# Reading a Nanobody Interface on a Bacterial Response Regulator

The target is a response regulatory domain-containing protein from Bacteria; the sequence shown may be one domain of it.

Target sequence: MASTNSPYLLVVEDSDEDFEALNRVLGRHCEIEVPLRRCYDGDEALDFLYHKGDYAETETIGPPSLILLDLNMPGSNGREVLQQLKQDEQLRVIPVVVFTTSSNPKDIETCYRHGANSYLIKPMKVQQLKSSVCQLLNYWFGVTTLPETALSATALKRSA

Starting nanobody, the first incumbent, numbered sequentially along the chain: QVQLQESGGGLVQAGGSLRLSCVASGRSISTDPMVWFRQAPGKERKFVAAIFLSLPNYAESVKGRFTISRDNAKNTVHLQMNSLKPEDTAVYYCHSTSMRGADRYWGKGTQVTVSS

Predicted structure:
């Protein structure tokens, strides 16, 4: 209901260091500031997206505009989260960028086969993190003149 | 809807080069993730390379030999394949995920055959 008018980035990341590095780049180096929500593991992310468990009272919060997803987390791993999201008829439309330490070719293959939008391998040099994250933000959130913020990127219409 | 058409395949000797192209129609792919997969006979489809915006990824078996790039003016993604090996023999497929992440599009494929 009100959710479609309040875009945000969901970051699924168990590492405080990695989250703070990302948060610093978003706050200091990109032209667009986007509200962040953080989940610490895959089970929390699924509970949030499905409004279950500790998030049962959040049914009025809309889906995120984009998910940054780490694959290697304690408990339910990010590979399972990605698979479940892309099998769900309502959630599969949410773009997912994998941001993870895994350089395993099978992880890369599986993620792209399941429809991940990109695969970013940690650690990145600060310059690479700035260019990739800010470019991502400009694409997905650089829409301030449309009547409402879409769940998908509308930057292509604006860039024309 | 998006339609993808691959070209540039063929027969080449080991050590040679080929350049594959994937031309999209129906809408701009400038910001879509674009992926190359390949499938050898009787095998499952395998990831080769991907590009999202300016960010490439490569399968380990092709790093240093293949380069993915995009030409947004021509709505095209390229795969430059150098130092080709017989193991690279496969049908190469171009793949795109829609902006919403719900629709996935595949080309019809282009055959690459690398002889000894």
């Amino acid at each position: 209901m009100a959710s479609t008018n309040s875009p945000y980035l969901l970051v699924v990341e168990d590492s405080d260091e990695d989250f703070e590095a990302l948060n610093r780049v978003l706050g200091r180096h990109c032209e667009i500031e986007v509200p962040l929500r953080r989940c610490y593991d895959g089970d929390e992310a699924l509970d949030f997206l499905y409004h279950k468990g500790d998030y049962a009272e959040t049914e009025t919060i809309g889906p995120p505009s984009l998910i940054l997803l780490d694959l290697n987390m304690p408990g339910s791993n990010g590979r399972e989260v990605l698979q479940q999201l892309k099998q769900d008829e309502q959630l599969r439309v949410i773009p997912v960028v994998v941001f993870t330490t895994s350089s395993n070719p099978k992880d890369i293959e599986t993620c792209y086969r399941h429809g991940a939008n990109s695969y970013l391998i940690k650690p990145m040099k600060v310059q690479q993190l700035k260019s990739s994250v800010c470019q991502l933000l400009n694409y997905w959130f650089g829409v301030t003149t449309l009547p409402e913020t879409a769940l998908s990127a509308t930057a292509l219409k604006r860039s024309a | 809807q998006v339609q993808l058409q691959e070209s540039g395949g063929g027969l080449v000797q080991a050590g040679g080069s080929l350049r594959l192209s994937c031309v999209a129609s129906g809408r701009s792919i400038s910001t879509d993730p674009m992926v190359w997969f390949r499938q050898a006979p009787g095998k499952e489809r395998k990831f080769v390379a991907a590009i999202f915006l300016s960010l490439p990824n490569y399968a380990e078996s092709v790093k240093g030999r293949f380069t993915i790039s995009r030409d947004n003016a021509k709505n095209t993604v390229h795969l430059q394949m150098n130092s080709l090996k017989p193991e690279d023999t496969a049908v190469y497929y171009c793949h795109s995920t829609s902006m919403r992440g719900a629709d996935r599009y595949w080309g019809k494929g282009t055959q690459v055959t690398v002889s000894s």

Every structure and every binding outcome described here is computed, and none has been measured.

## The CDR3 edge and CDR1

Trial 1. What happens when arginine 100 changes to glutamine? This binder residue sits in CDR3, where it only grazes the target's Arg92 and Val93.

Result: The change is predicted to weaken binding, so the incumbent stays. The model gives no trustworthy placement for Gln100, so its new contacts cannot be read. Glutamine is shorter and uncharged, but the slight contacts of Arg100 do not explain the loss.

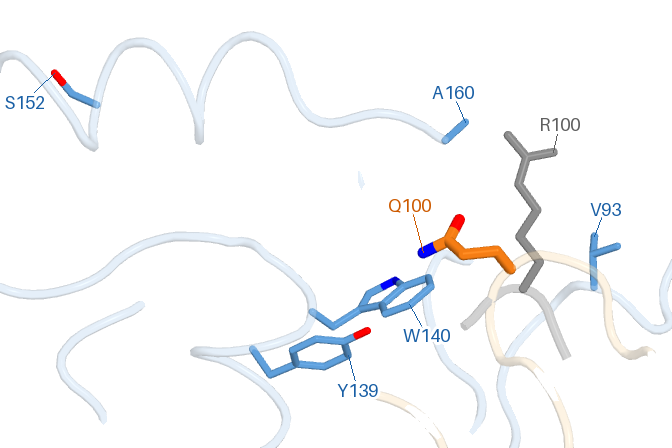
Arginine 100 to glutamine, with the old side chain in gray, the new one in orange and the target's residues, including Val93, Tyr139 and Trp140, in blue. Here and below, any dashes link polar atoms that lie close in one sampled model; the text goes by what most predictions agree on, which may be fewer bonds.

Trial 2. How does the interface respond to four changes together: threonine 31 to asparagine, proline 33 to asparagine, serine 54 to aspartate and alanine 102 to glycine? In CDR1, Thr31 rests against the target's Tyr139 and Pro33 against its Asn117. Ser54 in CDR2 and Ala102 in CDR3 make only marginal contact, with the target's Gln135 and Arg92 respectively.

Result: The set is inferior by the score, and the incumbent is kept. No reliable pose shows where the new side chains go. Swapping two CDR1 contact residues for more polar asparagines may contribute, but the trial cannot separate the four changes.

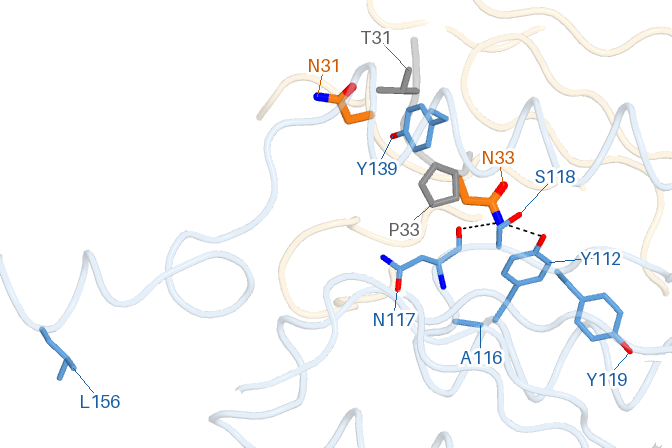
Proline 33 to asparagine and threonine 31 to asparagine, drawn with the target's Tyr112, Asn117 and Tyr139 among others.

## CDR2 at Tyr112, and the loops beside it

Trial 3. Can asparagine 57 change to phenylalanine? The CDR2 residue Asn57 lies against the target's Tyr112, hydrogen-bonds to it, and also hydrogen-bonds to the backbone of the target's Tyr119.

Result: Phenylalanine underperforms in silico, and Asn57 remains. The variant's contacts are not resolved with confidence. Phenylalanine is bulky and rigid, so a poor fit is a plausible reason.

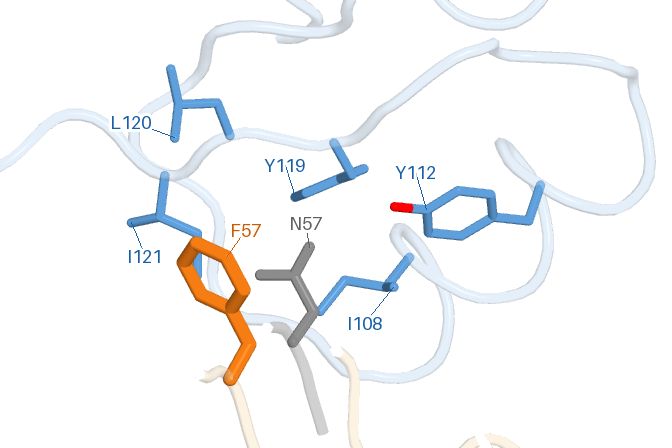
Asparagine 57 to phenylalanine, drawn with the target's Ile108, Tyr112, Tyr119 and Ile121 among others.

Trial 4. What do tyrosine 58 to serine and glycine 101 to serine do as a pair? Tyr58, in CDR2, has no steady contact with the target. Gly101, in CDR3, lightly touches the target's Lys86, Arg92 and Val93.

Result: Predicted binding is reduced, and neither change is carried forward. The variant has no dependable pose, and the incumbent's contacts do not account for the drop. Either change, or both, could be responsible.

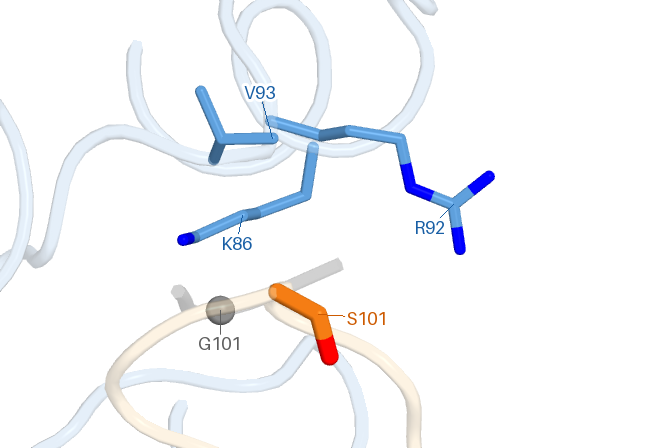
Glycine 101 to serine, with the variant laid onto the earlier design's pose beside the target's Lys86, Arg92 and Val93.

Trial 5. How do proline 33 to tyrosine and arginine 100 to histidine fare together? Pro33 still sits against the target's Asn117, and Arg100 still skims its Arg92 and Val93.

Result: The pair is predicted to be damaging, and the incumbent stands. The new contacts remain unknown. Tyrosine is much larger than proline and may crowd CDR1, but the histidine change is not isolated from it.

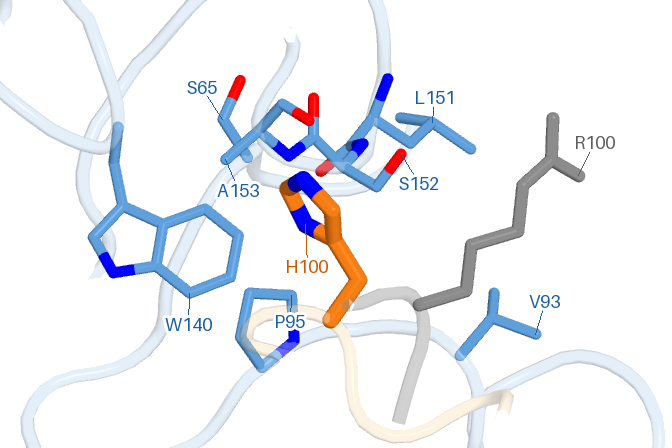
Arginine 100 to histidine, with the variant laid onto the earlier design's pose near the target's Val93, Pro95 and Trp140.

## CDR2 facing Asn117 and Trp140

Trial 6. What follows from phenylalanine 52 to tyrosine combined with arginine 104 to glutamine? Phe52, in CDR2, lies against the target's Asn117, Ser118 and Leu136. Arg104, in CDR3, contacts the target's His114 and hydrogen-bonds to the backbone of its Arg113.

Result: The pair outperforms the incumbent in silico, and both changes are carried forward. Tyr52 keeps the earlier contacts, adds the target's Trp140, and hydrogen-bonds to both Asn117 and Trp140. Gln104 retains the bond to the backbone of Arg113. The pose also shifts: the binder's Glu44 gains a salt bridge with the target's Lys106, Leu53 moves from Gln135 to Tyr139, Leu55 reaches Leu136, and Thr31 loses Tyr139. Tyrosine's added polar group likely helps, though the two changes are not separated.

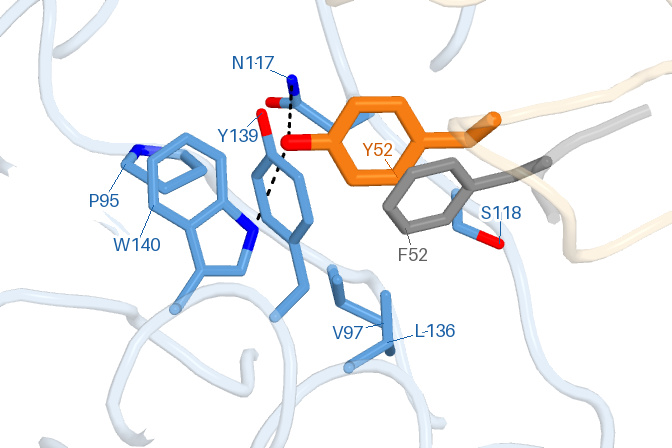
Phenylalanine 52 to tyrosine, drawn with the target's Asn117, Ser118, Leu136 and Trp140 among others.

Trial 7. How does the new incumbent take four changes: proline 33 to asparagine, tyrosine 52 to phenylalanine, arginine 100 to proline and glutamine 104 to aspartate? Pro33 meets the target's Asn117, and Tyr52 and Gln104 hold the contacts just described. The backbone of Arg100 hydrogen-bonds to the target's Arg92, while its side chain sits near that residue's like charge.

Result: The combination is predicted to be strongly damaging, and all four changes are dropped. No confident placement survives for them. The contacts do not show which change matters most.

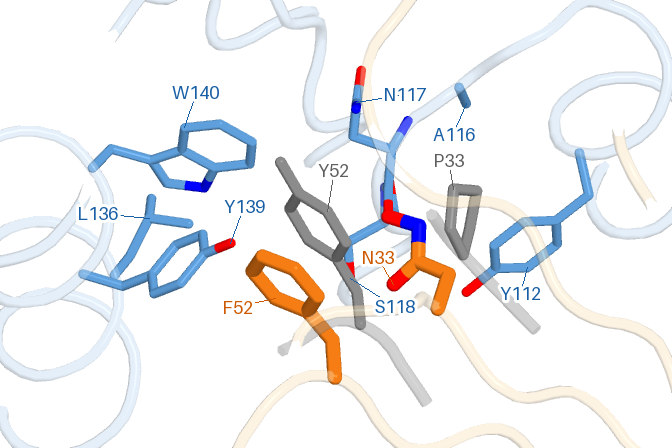
Tyrosine 52 to phenylalanine and proline 33 to asparagine, drawn with the target's Tyr112, Asn117, Leu136 and Trp140 among others.

Trial 8. Does leucine serve in place of tyrosine 52? The incumbent's Tyr52 contacts the target's Asn117, Ser118, Leu136 and Trp140, with hydrogen bonds to Asn117 and Trp140.

Result: Predicted binding is greatly reduced, and Tyr52 stays. The model cannot place the variant with confidence. Leucine is nonpolar but has no aromatic ring, and losing that ring is a likely cause.

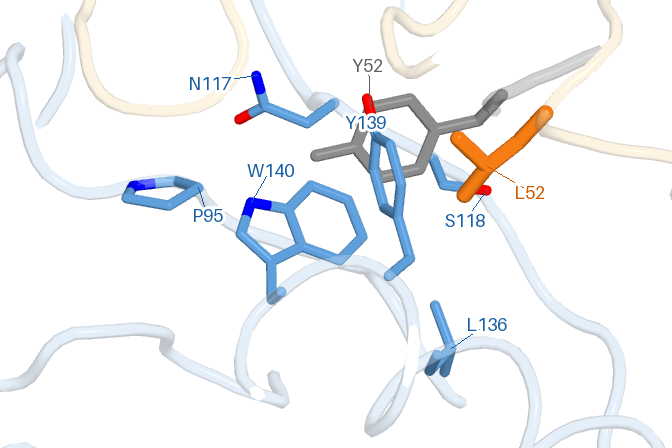
Tyrosine 52 to leucine, drawn with the target's Asn117, Leu136, Tyr139 and Trp140 among others.

Trial 9. And if tyrosine 52 becomes glutamine? The same contacts are at stake, but this side chain is polar and can form hydrogen bonds.

Result: Glutamine is far inferior by the score, and the incumbent is unchanged. Its contacts cannot be read reliably. Glutamine also lacks an aromatic ring, which its polarity apparently does not offset.

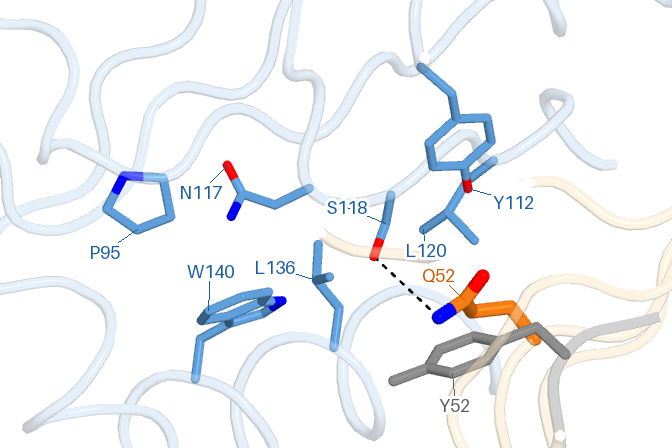
Tyrosine 52 to glutamine, drawn with the target's Pro95, Asn117, Leu136 and Trp140 among others.

Trial 10. What does tyrosine 52 to tryptophan do? It replaces one aromatic side chain with a larger one that also carries a polar group.

Result: The change is predicted to strengthen binding, and Trp52 joins the incumbent. It gives up the hydrogen bonds to the target's Asn117 and Trp140 and the contact with Ser118. It still lies against Asn117, Leu136 and Trp140, and now reaches Pro95 and Val97. The larger aromatic surface probably compensates.

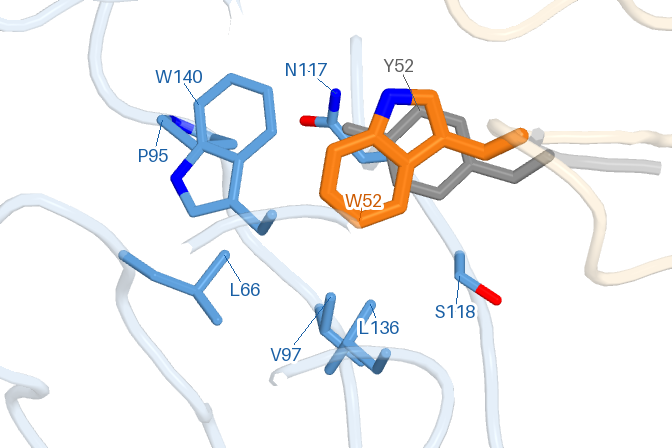
Tyrosine 52 to tryptophan, drawn with the target's Pro95, Val97, Leu136 and Trp140 among others.

## All three CDRs around Asn117 and Tyr139

Trial 11. What is the combined effect of proline 33 to threonine, tryptophan 52 to tyrosine, methionine 99 to glutamate and alanine 102 to glycine? Pro33 touches the target's Asn117, Trp52 has the contacts listed above, Met99 in CDR3 rests on the target's Pro95, and Ala102 grazes its Lys86 and Arg92.

Result: The set is superior by the score, and all four changes are carried forward. Thr33 contacts the target's Tyr112 and Asn117 and hydrogen-bonds to the backbone of Asn117. Tyr52 touches Asn117 and Leu136 and hydrogen-bonds to Trp140. Glu99 meets Tyr139 and Trp140, with a hydrogen bond to Tyr139; Gly102 still only brushes Arg92. Elsewhere, the binder's Asp103 forms a salt bridge with the target's Arg92, and Arg100 reaches Trp140. Asn57 loses a hydrogen bond to Ser118, and Gln104 loses its bond to the backbone of Arg113. The new polar contacts may outweigh these losses, but no single change earns the credit.

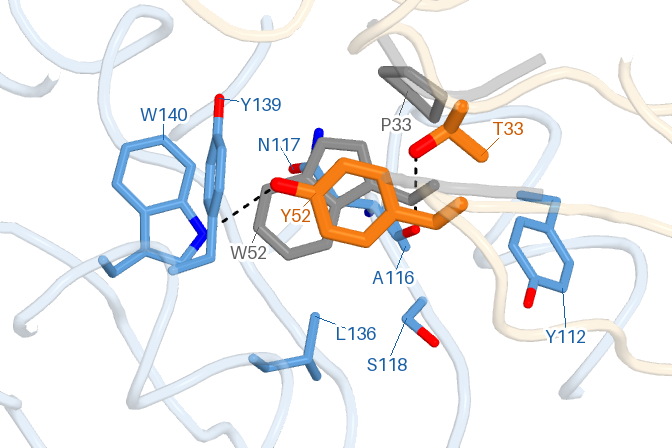
Tryptophan 52 to tyrosine and proline 33 to threonine, drawn with the target's Tyr112, Asn117, Leu136 and Trp140 among others.

Trial 12. How does the interface take threonine 33 to aspartate with alanine 50 to glycine? Thr33 holds the contacts just gained, and Ala50, in CDR2, sits against the target's Tyr112.

Result: The pair is predicted to be severely damaging, and the incumbent remains. The variant yields no reliable contacts. Aspartate brings a negative charge and glycine removes a side chain that touches Tyr112; either could contribute.

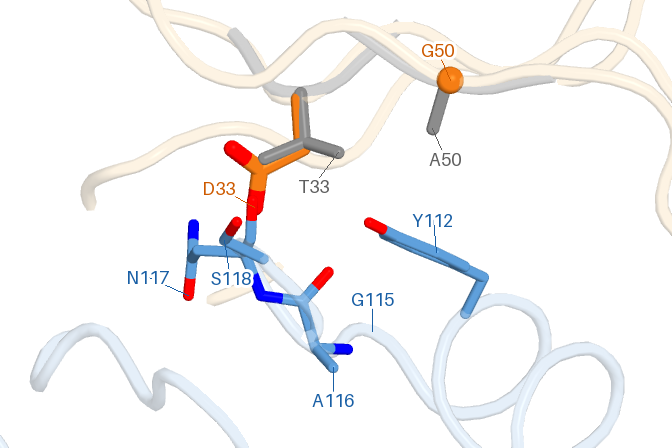
Threonine 33 to aspartate and alanine 50 to glycine, with the variant laid onto the earlier design's pose near the target's Tyr112 and Asn117.

## CDR2 between Ile108 and Tyr119

Trial 13. What does asparagine 57 to methionine do? In the incumbent, Asn57 hydrogen-bonds to the target's Tyr112 and to the backbone of its Tyr119.

Result: Predicted binding is improved, and Met57 is carried forward. It trades the hydrogen bonds for contact with the target's Ile108, Tyr112 and Tyr119. A flexible, nonpolar side chain plausibly suits these neighbors. The backbone of the binder's Glu99 also gains a hydrogen bond to Asn117.

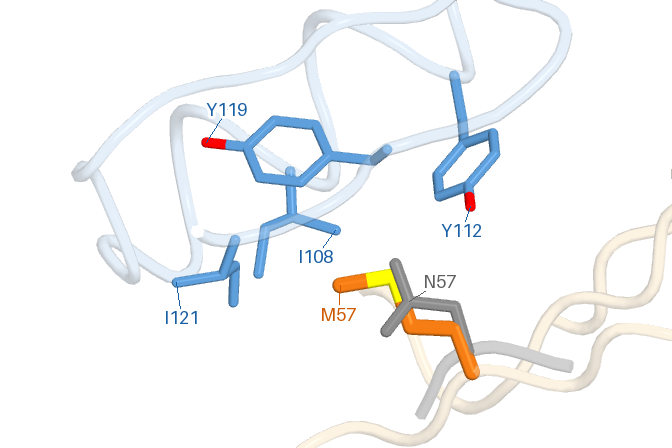
Asparagine 57 to methionine, drawn with the target's Ile108, Tyr112, Tyr119 and Ile121.

Trial 14. Is leucine a substitute for methionine 57? Met57 lies against the target's Ile108, Tyr112 and Tyr119.

Result: Leucine is tolerated, with predicted binding essentially unchanged, so the incumbent keeps Met57. Leu57 holds the same three contacts and adds the target's Ile121. Both side chains are nonpolar and lack rings, which fits their similar showing.

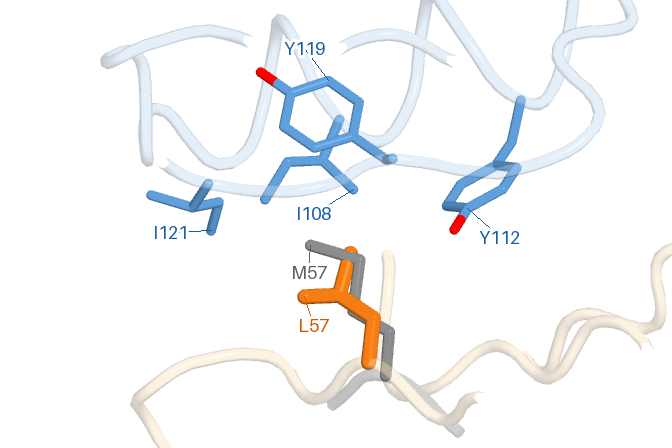
Methionine 57 to leucine, drawn with the target's Ile108, Tyr112, Tyr119 and Ile121.

## CDR1 and CDR3 around Asn117 and Arg92

Trial 15. What happens when threonine 33 becomes leucine, serine 54 arginine, serine 98 leucine and glycine 101 glutamine? Thr33 contacts the target's Tyr112 and Asn117 and hydrogen-bonds to the backbone of Asn117. Ser54 grazes Gln135, Ser98 grazes Asn117, and Gly101 hydrogen-bonds to Arg92 through its own backbone.

Result: The set falls far below the incumbent in silico, and none of it is kept. The new contacts are not resolved. Leucine cannot replace threonine's side-chain hydrogen bond, a possible part of the loss, but the four changes remain entangled.

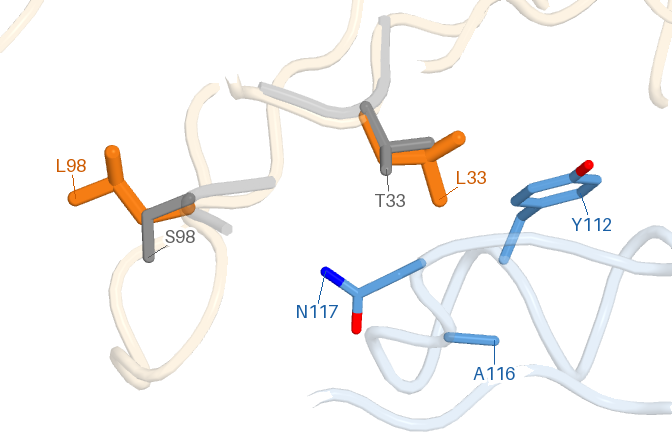
Threonine 33 to leucine and serine 98 to leucine, with the variant laid onto the earlier design's pose beside the target's Tyr112, Ala116 and Asn117.

## The overall best design

The last incumbent is the overall best, predicted to bind far better than the start. It carries Thr33, Tyr52, Met57, Glu99, Gly102 and Gln104.

Final nanobody: QVQLQESGGGLVQAGGSLRLSCVASGRSISTDTMVWFRQAPGKERKFVAAIYLSLPMYAESVKGRFTISRDNAKNTVHLQMNSLKPEDTAVYYCHSTSERGGDQYWGKGTQVTVSS

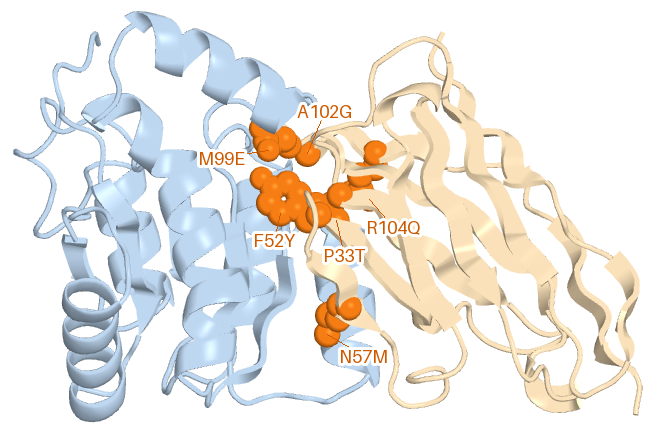
The whole final complex, with the target in pale blue, the binder in pale orange and the side chains that differ from the start as orange spheres.

## What this target wants from a binder

The predictions favor an aromatic side chain at binder position 52, facing the target's Asn117, Leu136 and Trp140. Tyrosine and tryptophan both appear in improved designs, while leucine and glutamine, each tested alone, are heavily penalized.

Position 57 favors a flexible, nonpolar side chain against Ile108, Tyr112 and Tyr119. Methionine improves on asparagine and leucine matches methionine, but phenylalanine, tried in an earlier incumbent, does worse. Being nonpolar is therefore not enough; shape seems to matter too.

At position 33, small, polar threonine suits Tyr112 and Asn117 in the best design. Asparagine, tyrosine, aspartate and leucine appear only in losing sets, so caution is sensible, though none was tested alone.

In CDR3, Glu99 offers polar contact to Tyr139, and Asp103 pairs its negative charge with Arg92. The first arrived in a group and the second was never varied, so their separate worth is open. Keeping Arg100 is favored: glutamine alone weakens predicted binding, for reasons the contacts leave unclear. Gly101 is also best left alone, since it meets Arg92 through its backbone and both replacements sit in losing sets. Gln104 can hydrogen-bond to the backbone of Arg113, while aspartate there appears only in a heavily losing set.

On the framework side, Glu44 complements the positive charge of Lys106. It was never varied, but the predictions give no reason to disturb it.